# Engineering a minibinder against a mannose-6-phosphate receptor domain

The target was an MRH domain of the human cation-independent mannose-6-phosphate receptor.

Target sequence: ELCSYTWEAVDTKNNVLYKINICGSVDIVQCGPSSAVCMHDLKTRTYHSVGDSVLRSATRSLLEFNTTVSCDQQGTNHRVQSSIAFLCGKTLGTPEFVTATECVHYFEWRTTAACKK

Starting binder sequence: MSEEFEKFIEKNKLKAISILVLEFGVDFDDYLEEEDLEENSHITPEKVIKVLEKFEKKHPKDFEEFLKKIYQ

In silico complex, binder last:
């Protein structure tokens, strides 16, 4: 059921919309053919993949998506990433934006899918 | 695993991972060997196949249910 939708999360402070597909790619050409987390900056009207359909980590509590896009912080060569933390919830829920650094976009998702069996 | 199935998994890698993790409670860190966790910074199709082979052996009924879901 989580695989049946492209999901949305909103950073209202920065006016950013994220499209998320944890089972495939978001169908938005500007984010490329293999984007799982697609950022739409509503101020600049630009799109950027901030999580490709390539996982660096996959556990019941955490999916971490890589990209090939550099985010140069001083002294290091980091890549743009997205992190979705899954928490046991009473409904299917939706992903919620938590915060973002220069390199990593953080989401939480309270969902029955994350409950222990 | 057949060559045909492995190619299908390569094309549907993220879907397979997400179903395994979220619907069947698979933690890739528990199923993969230490060298697989160290060699690449990401989950490759080969790693998914290794996990699926172990999953089939440990939980054959769950593996059959996984097949139904991945082909939907």
């Amino acid at each position: 059921e989580l695989c049946s939708y492209t999901w949305e999360a909103v950073d209202t402070k920065n006016n950013v919309l994220y499209k998320i597909n944890i089972c495939g790619s978001v169908d938005i050409v500007q984010c490329g053919p293999s984007s799982a987390v697609c950022m739409h900056d509503l101020k600049t009207r630009t799109y950027h993949s901030v999580g490709d359909s390539v996982l660096r980590s996959a556990t019941r509590s955490l999916l971490e998506f890589n990209t090939t896009v550099s985010c140069d912080q001083q002294g290091t060569n980091h890549r743009v990433q997205s992190s979705i933390a899954f928490l046991c919830g009473k409904t299917l829920g939706t992903p919620e934006f938590v915060t973002a650094t220069e390199c990593v976009h953080y989401f939480e998702w309270r969902t029955t899918a994350a409950c222990k069996k | 695993m057949s060559e045909e199935f492995e190619k299908f998994i390569e094309k549907n890698k993220l879907k397979a991972i997400s179903i395994l993790v979220l619907e069947f409670g698979v933690d890739f860190d528990d199923y993969l060997e230490e060298e697989d966790l160290e060699e690449n910074s990401h989950i490759t199709p080969e790693k998914v196949i290794k996990v699926l082979e172990k999953f089939e052996k440990k939980h054959p009924k769950d593996f059959e249910e996984f097949l139904k879901k991945i082909y939907q």

All structures and binding effects here were predicted by a model, and experiments might show otherwise.

## The first helix and outlying positions

The first trial combined V21Q and F24E in the binder's first helix and was expected to leave affinity about the same. V21 had rested against target A58, T59 and R60; glutamine stayed against R60 and formed hydrogen bonds with S57, T59 and R60. Binder F24 had only grazed target R60, whereas the backbone of E24 hydrogen-bonded to target K117. The new bonds may have been offset by poorer packing, since binder L14 lost target G24, S53 and L55 while gaining V54. The starting design remained the incumbent, the best so far.

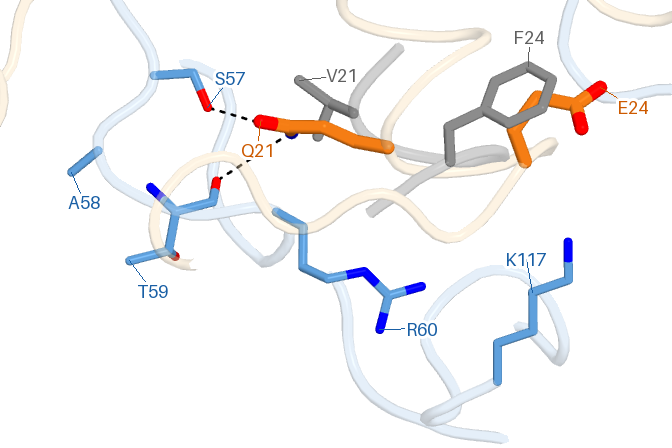
V21Q and F24E beside target S57, A58, T59, R60 and K117, with old side chains gray, new ones orange and target residues blue. Here and below, any dashes link polar atoms that lie close in one sampled model; the text follows the consensus of the predictions, so the two can differ.

The second trial, E38G in the binder's loop with E53K in its second helix, brought no appreciable change in expected affinity. Neither position touched the target steadily before or after, which probably explained the tolerance for a lost side chain and a reversed charge. Neither replacement was kept.

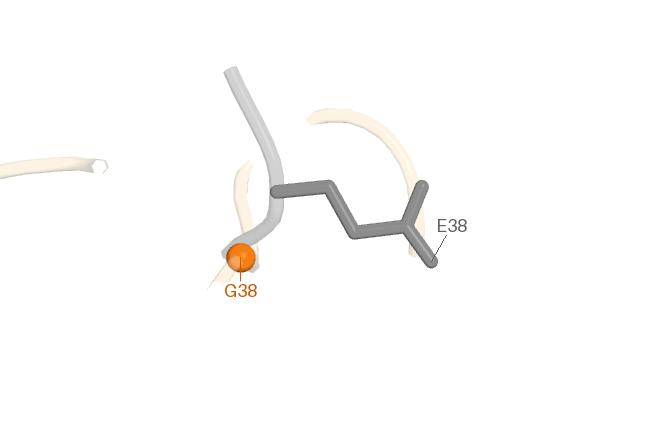
E38G, with no target residue close enough to be drawn.

## Helix position 18 and the loop beside the target strand

In the third trial, S18I and I43M together were expected to enhance affinity. Binder S18 had hydrogen-bonded to the backbone of target I22, while isoleucine nestled against target I22, C23 and L63. In the loop, methionine retained target A58 but gave up the contacts of I43 with target L55 and S57. Covering a nonpolar patch from position 18 plausibly outweighed these losses, although the replacements were not tested separately. Both entered the new incumbent.

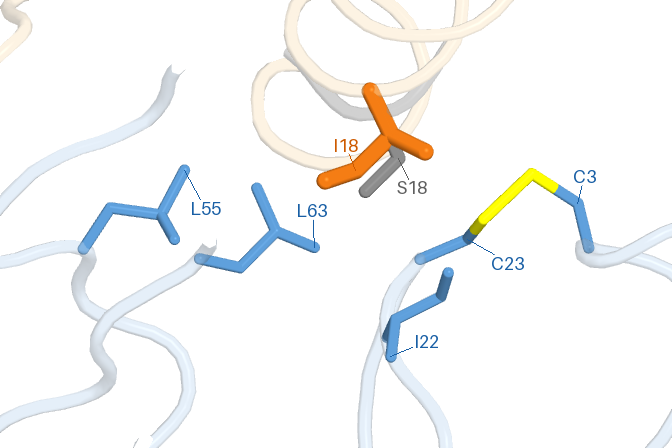
S18I among target C3, I22, C23, L55 and L63.

The fourth trial paired the reversion M43I with I70V in the third helix, and predicted affinity held roughly level. I43 traded contact with target A58 for S57 and recovered its backbone hydrogen bond to target L55, but binder K15 lost its hold on target C23. Position 70 made no steady contact either way. The tie suggested that the preceding gain had not required methionine, and the incumbent stood.

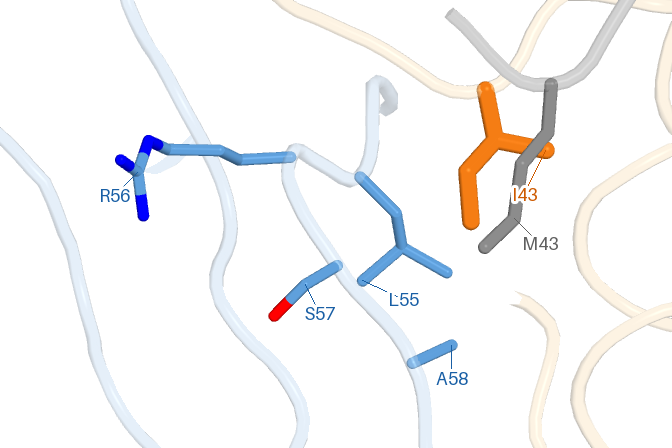
M43I alongside target L55, R56, S57 and A58.

H42D, alone in the fifth trial, was likewise expected to make little difference to affinity. In this incumbent, loop residue H42 had no steady partner; aspartate lay against target V54 and hydrogen-bonded to target N66. Binder K15 again lost target C23, however, which may have cancelled the benefit. The replacement was not adopted in this trial.

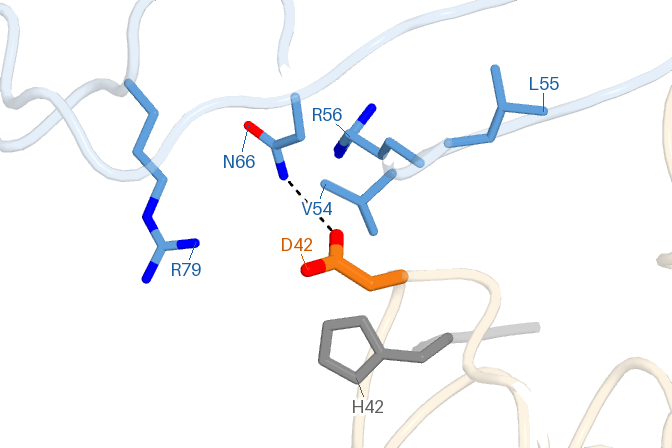
H42D near target V54, L55, R56, N66 and R79.

The sixth trial introduced F24L, E33D and M43I, a combination expected to enhance affinity. Binder position 24 still only brushed target R60, and loop position 33 still lacked a steady contact. I43 kept the contact that methionine had made with target A58, adding S57 and the backbone hydrogen bond to L55, while binder H42 settled against target V54. A better-seated loop was a plausible cause, but M43I had brought no gain when paired with I70V and could not take sole credit. All three replacements were carried forward.

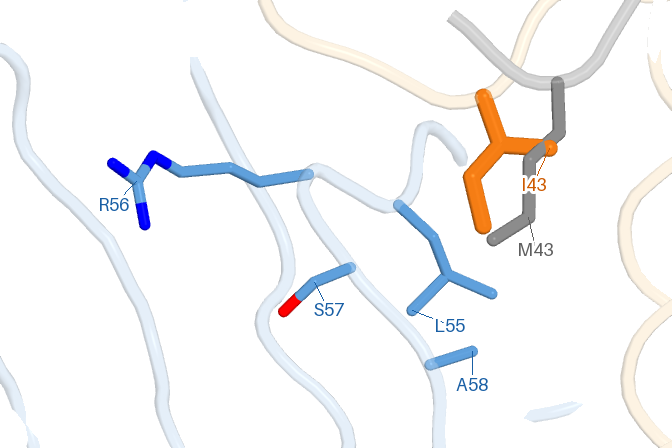
M43I with target residues L55 through A58.

## The nonpolar face of the first helix

L14R and V21I, in the seventh trial, were expected to reduce affinity. Binder L14 had occupied a largely nonpolar pocket formed by target I22, C23, G24, S53, L55 and F65. Arginine touched target I22, C23 and A36 and hydrogen-bonded to the target backbone at N21, G24, S34 and D52. Binder I21 kept valine's partners, target A58 and T59, and added L63. The binder shifted as a whole, and its I43 lost the backbone bond to target L55. A long, charged side chain probably suited the pocket poorly, though V21I may have contributed. Both were discarded.

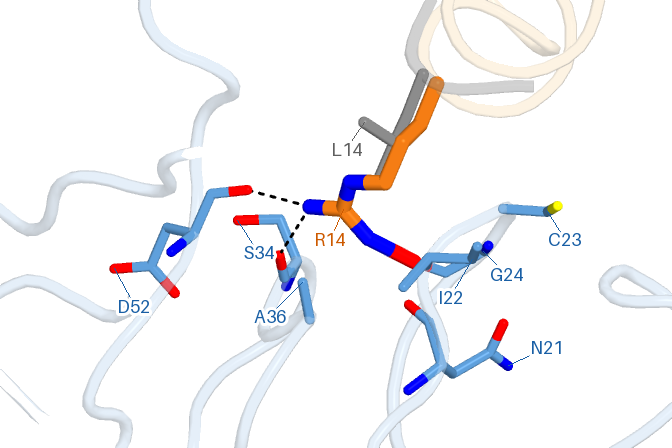
L14R amid target N21, I22, C23, G24, S34, A36 and D52.

The eighth trial tested L14H alone, which was expected to reduce affinity sharply. The binder could no longer be placed reliably on the target, so there were no new contacts to interpret. Histidine's flat, polar ring presumably could not match the fit of leucine against target I22, L55 and F65. The incumbent kept L14.

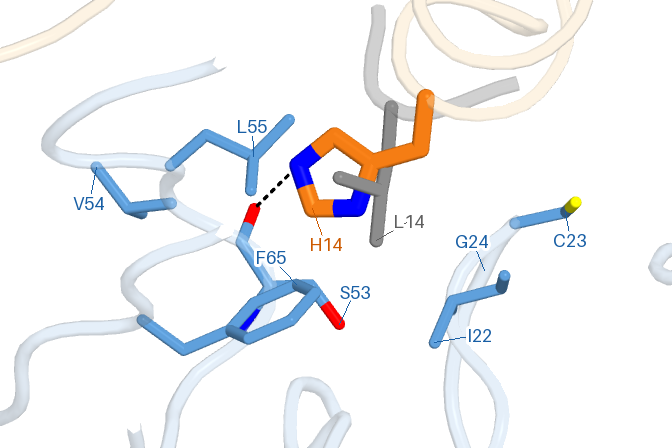
L14H with target I22, C23, G24, S53, L55 and F65.

A large reduction in affinity was also expected from L14V in the ninth trial. Leucine's pocket contacts gave way to an uncertain binding arrangement. Because valine is nonpolar but shorter, and branches closer to the backbone, the result suggested that the pocket demanded reach and shape as well as hydrophobicity. The replacement was rejected.

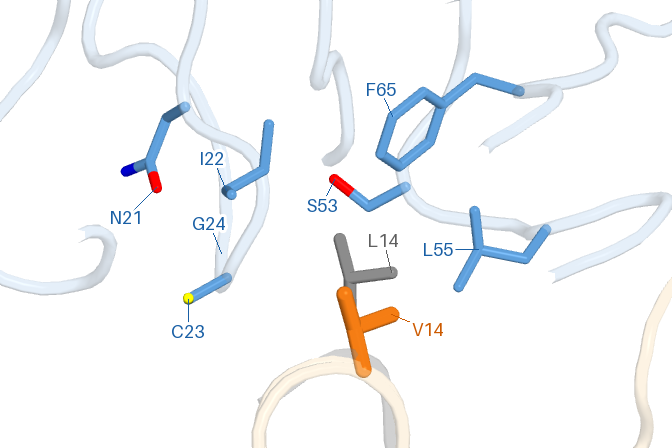
L14V with target N21, I22, C23, G24, S53, L55 and F65.

In the tenth trial, V21K was expected to reduce affinity severely. Valine had sat against target A58 and T59, whereas the lysine variant yielded no trustworthy model of the complex. Glutamine had been tolerated here alongside F24E, so lysine's charge or length seemed a likelier cause than polarity alone, particularly with the positive target R60 nearby. V21 stayed.

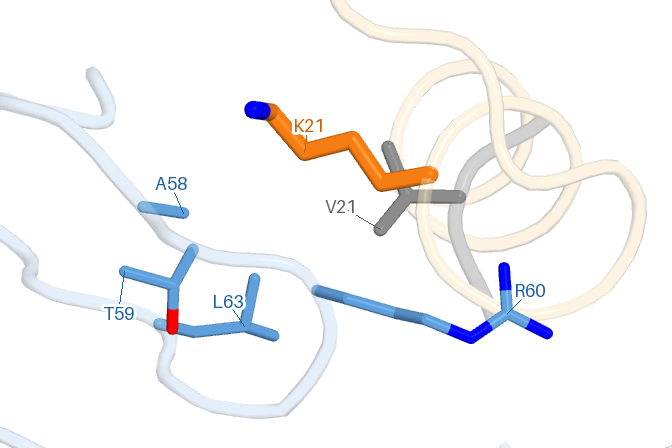
V21K next to target A58, T59, R60 and L63.

## Loop position 42 and the helix across from it

The eleventh trial returned to H42D, which this time was expected to enhance affinity. Aspartate preserved histidine's contact with target V54 and added a hydrogen bond to target N66, whose amide is a natural donor for a carboxylate. Unlike in the fifth trial, nothing was lost elsewhere. The benefit thus appeared to depend on the background, which now included F24L, E33D and the restored I43. D42 joined the incumbent.

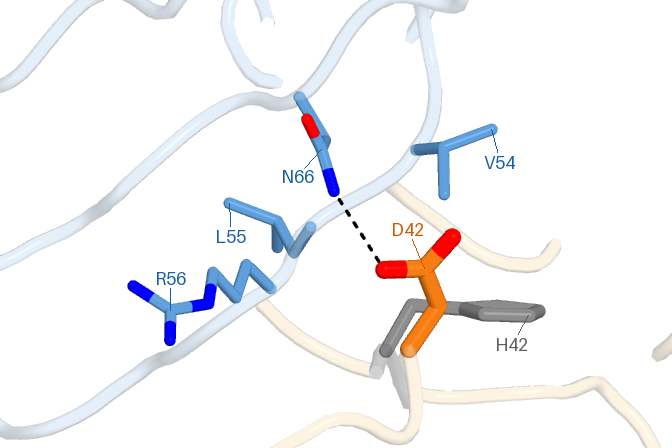
H42D beside target V54, L55, R56 and N66.

The twelfth trial, K13Q with D42V, was expected to reduce affinity. Binder K13, in the first helix, had skimmed target S53 and V54, and glutamine made no steady contact. V42 still touched target V54, but its side chain could not hydrogen-bond to target N66. That loss was a reasonable explanation, although the backbone of binder S41 picked up N66 and K13Q may also have mattered. The incumbent was retained.

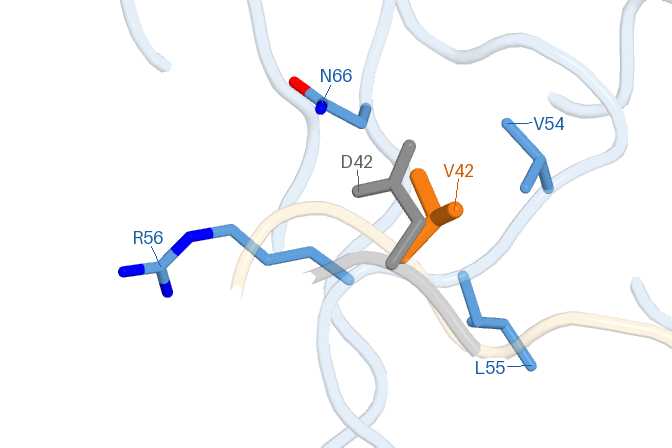
D42V beside target V54, L55, R56 and N66.

Combining I18S and D42I in the thirteenth trial was expected to reduce affinity greatly. Serine regained its hydrogen bond to the backbone of target I22 but surrendered isoleucine's packing against target C3, I22, C23 and L63. Binder I42 kept target V54 and lost the bond to N66. The drop exceeded that of the previous trial, hinting that nonpolar bulk at position 18 was worth more than serine's hydrogen bond, though the two effects could not be separated. Neither replacement survived.

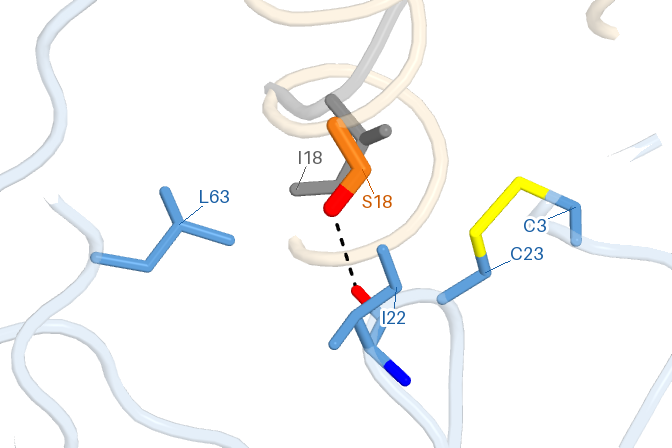
I18S facing target C3, I22, C23 and L63.

## Both ends of the helix contact surface

For L14S with K15I, the fourteenth trial, a steep reduction in affinity was expected. Binder L14 had filled its pocket and K15 had shared a backbone hydrogen bond with target C23, but the variant found no dependable position on the target. Small, polar serine probably left the pocket unfilled, in keeping with the other replacements of L14, although an effect of K15I could not be excluded. The incumbent was unchanged.

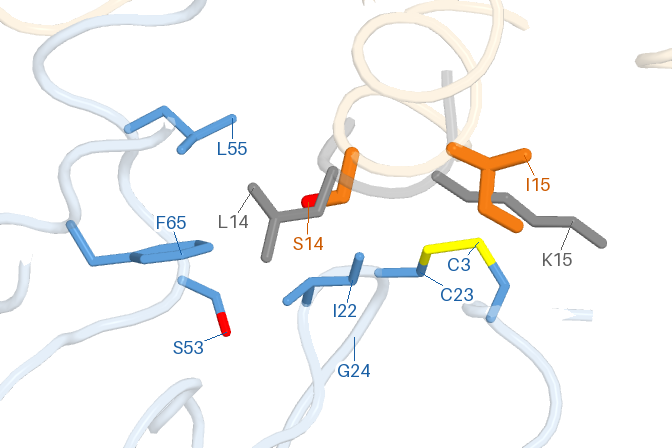
L14S and K15I near target C3, I22, C23, G24, S53, L55 and F65.

The fifteenth trial introduced L22T and E23R and was expected to reduce affinity. Binder L22 had leaned against target R60 and F86; the smaller threonine kept F86 but exchanged R60 for A113. Binder E23 had lain near the like-charged target E1, whereas arginine made only glancing contact with target A113 and K117. Any relief of repulsion apparently failed to repay the loss of leucine, and the pair was set aside.

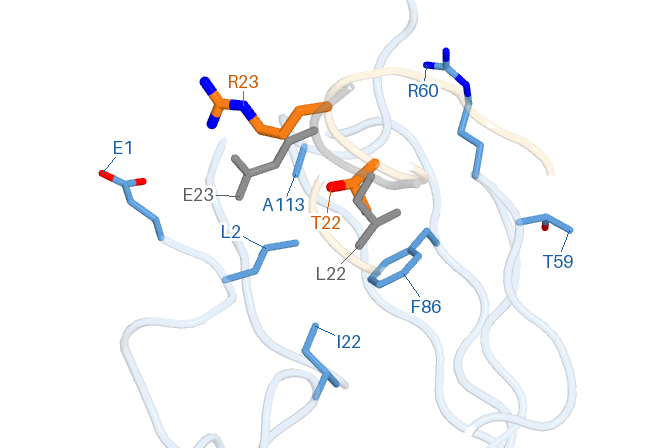
L22T and E23R near target E1, L2, R60, F86 and A113.

## The interface as a whole

The best design came from the eleventh trial and carried S18I, F24L, E33D and H42D, with position 43 back at its original isoleucine. Together these replacements were expected to enhance affinity greatly over the start, although the interface was modelled with only moderate confidence.

Final binder sequence: MSEEFEKFIEKNKLKAIIILVLELGVDFDDYLDEEDLEENSDITPEKVIKVLEKFEKKHPKDFEEFLKKIYQ

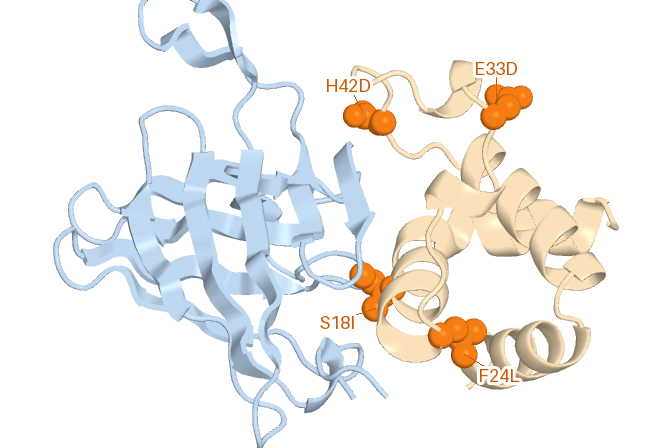
The final complex, with the target pale blue, the binder pale orange and side chains that differ from the start as orange spheres.

The predictions favored a nonpolar helix face anchored by binder L14 in the pocket around target I22, L55 and F65. Along that face, they favored isoleucine at 18 against target C3, I22, C23 and L63, compact valine at 21 against target A58 and T59, and leucine at 22 against target R60 and F86. The evidence for positions 18 and 22 came only from paired replacements.

In the binder's loop, the predictions favored isoleucine at 43, its backbone bonded to target L55, and aspartate at 42, hydrogen-bonded to target N66, though aspartate helped only in the later background. They argued against shorter, polar or charged residues at 14, lysine at 21 and, less directly, small polar residues at 18 or 22 and nonpolar ones at 42. Extra hydrogen bonds brought no predicted gain in affinity when they came at the expense of the helix's nonpolar fit.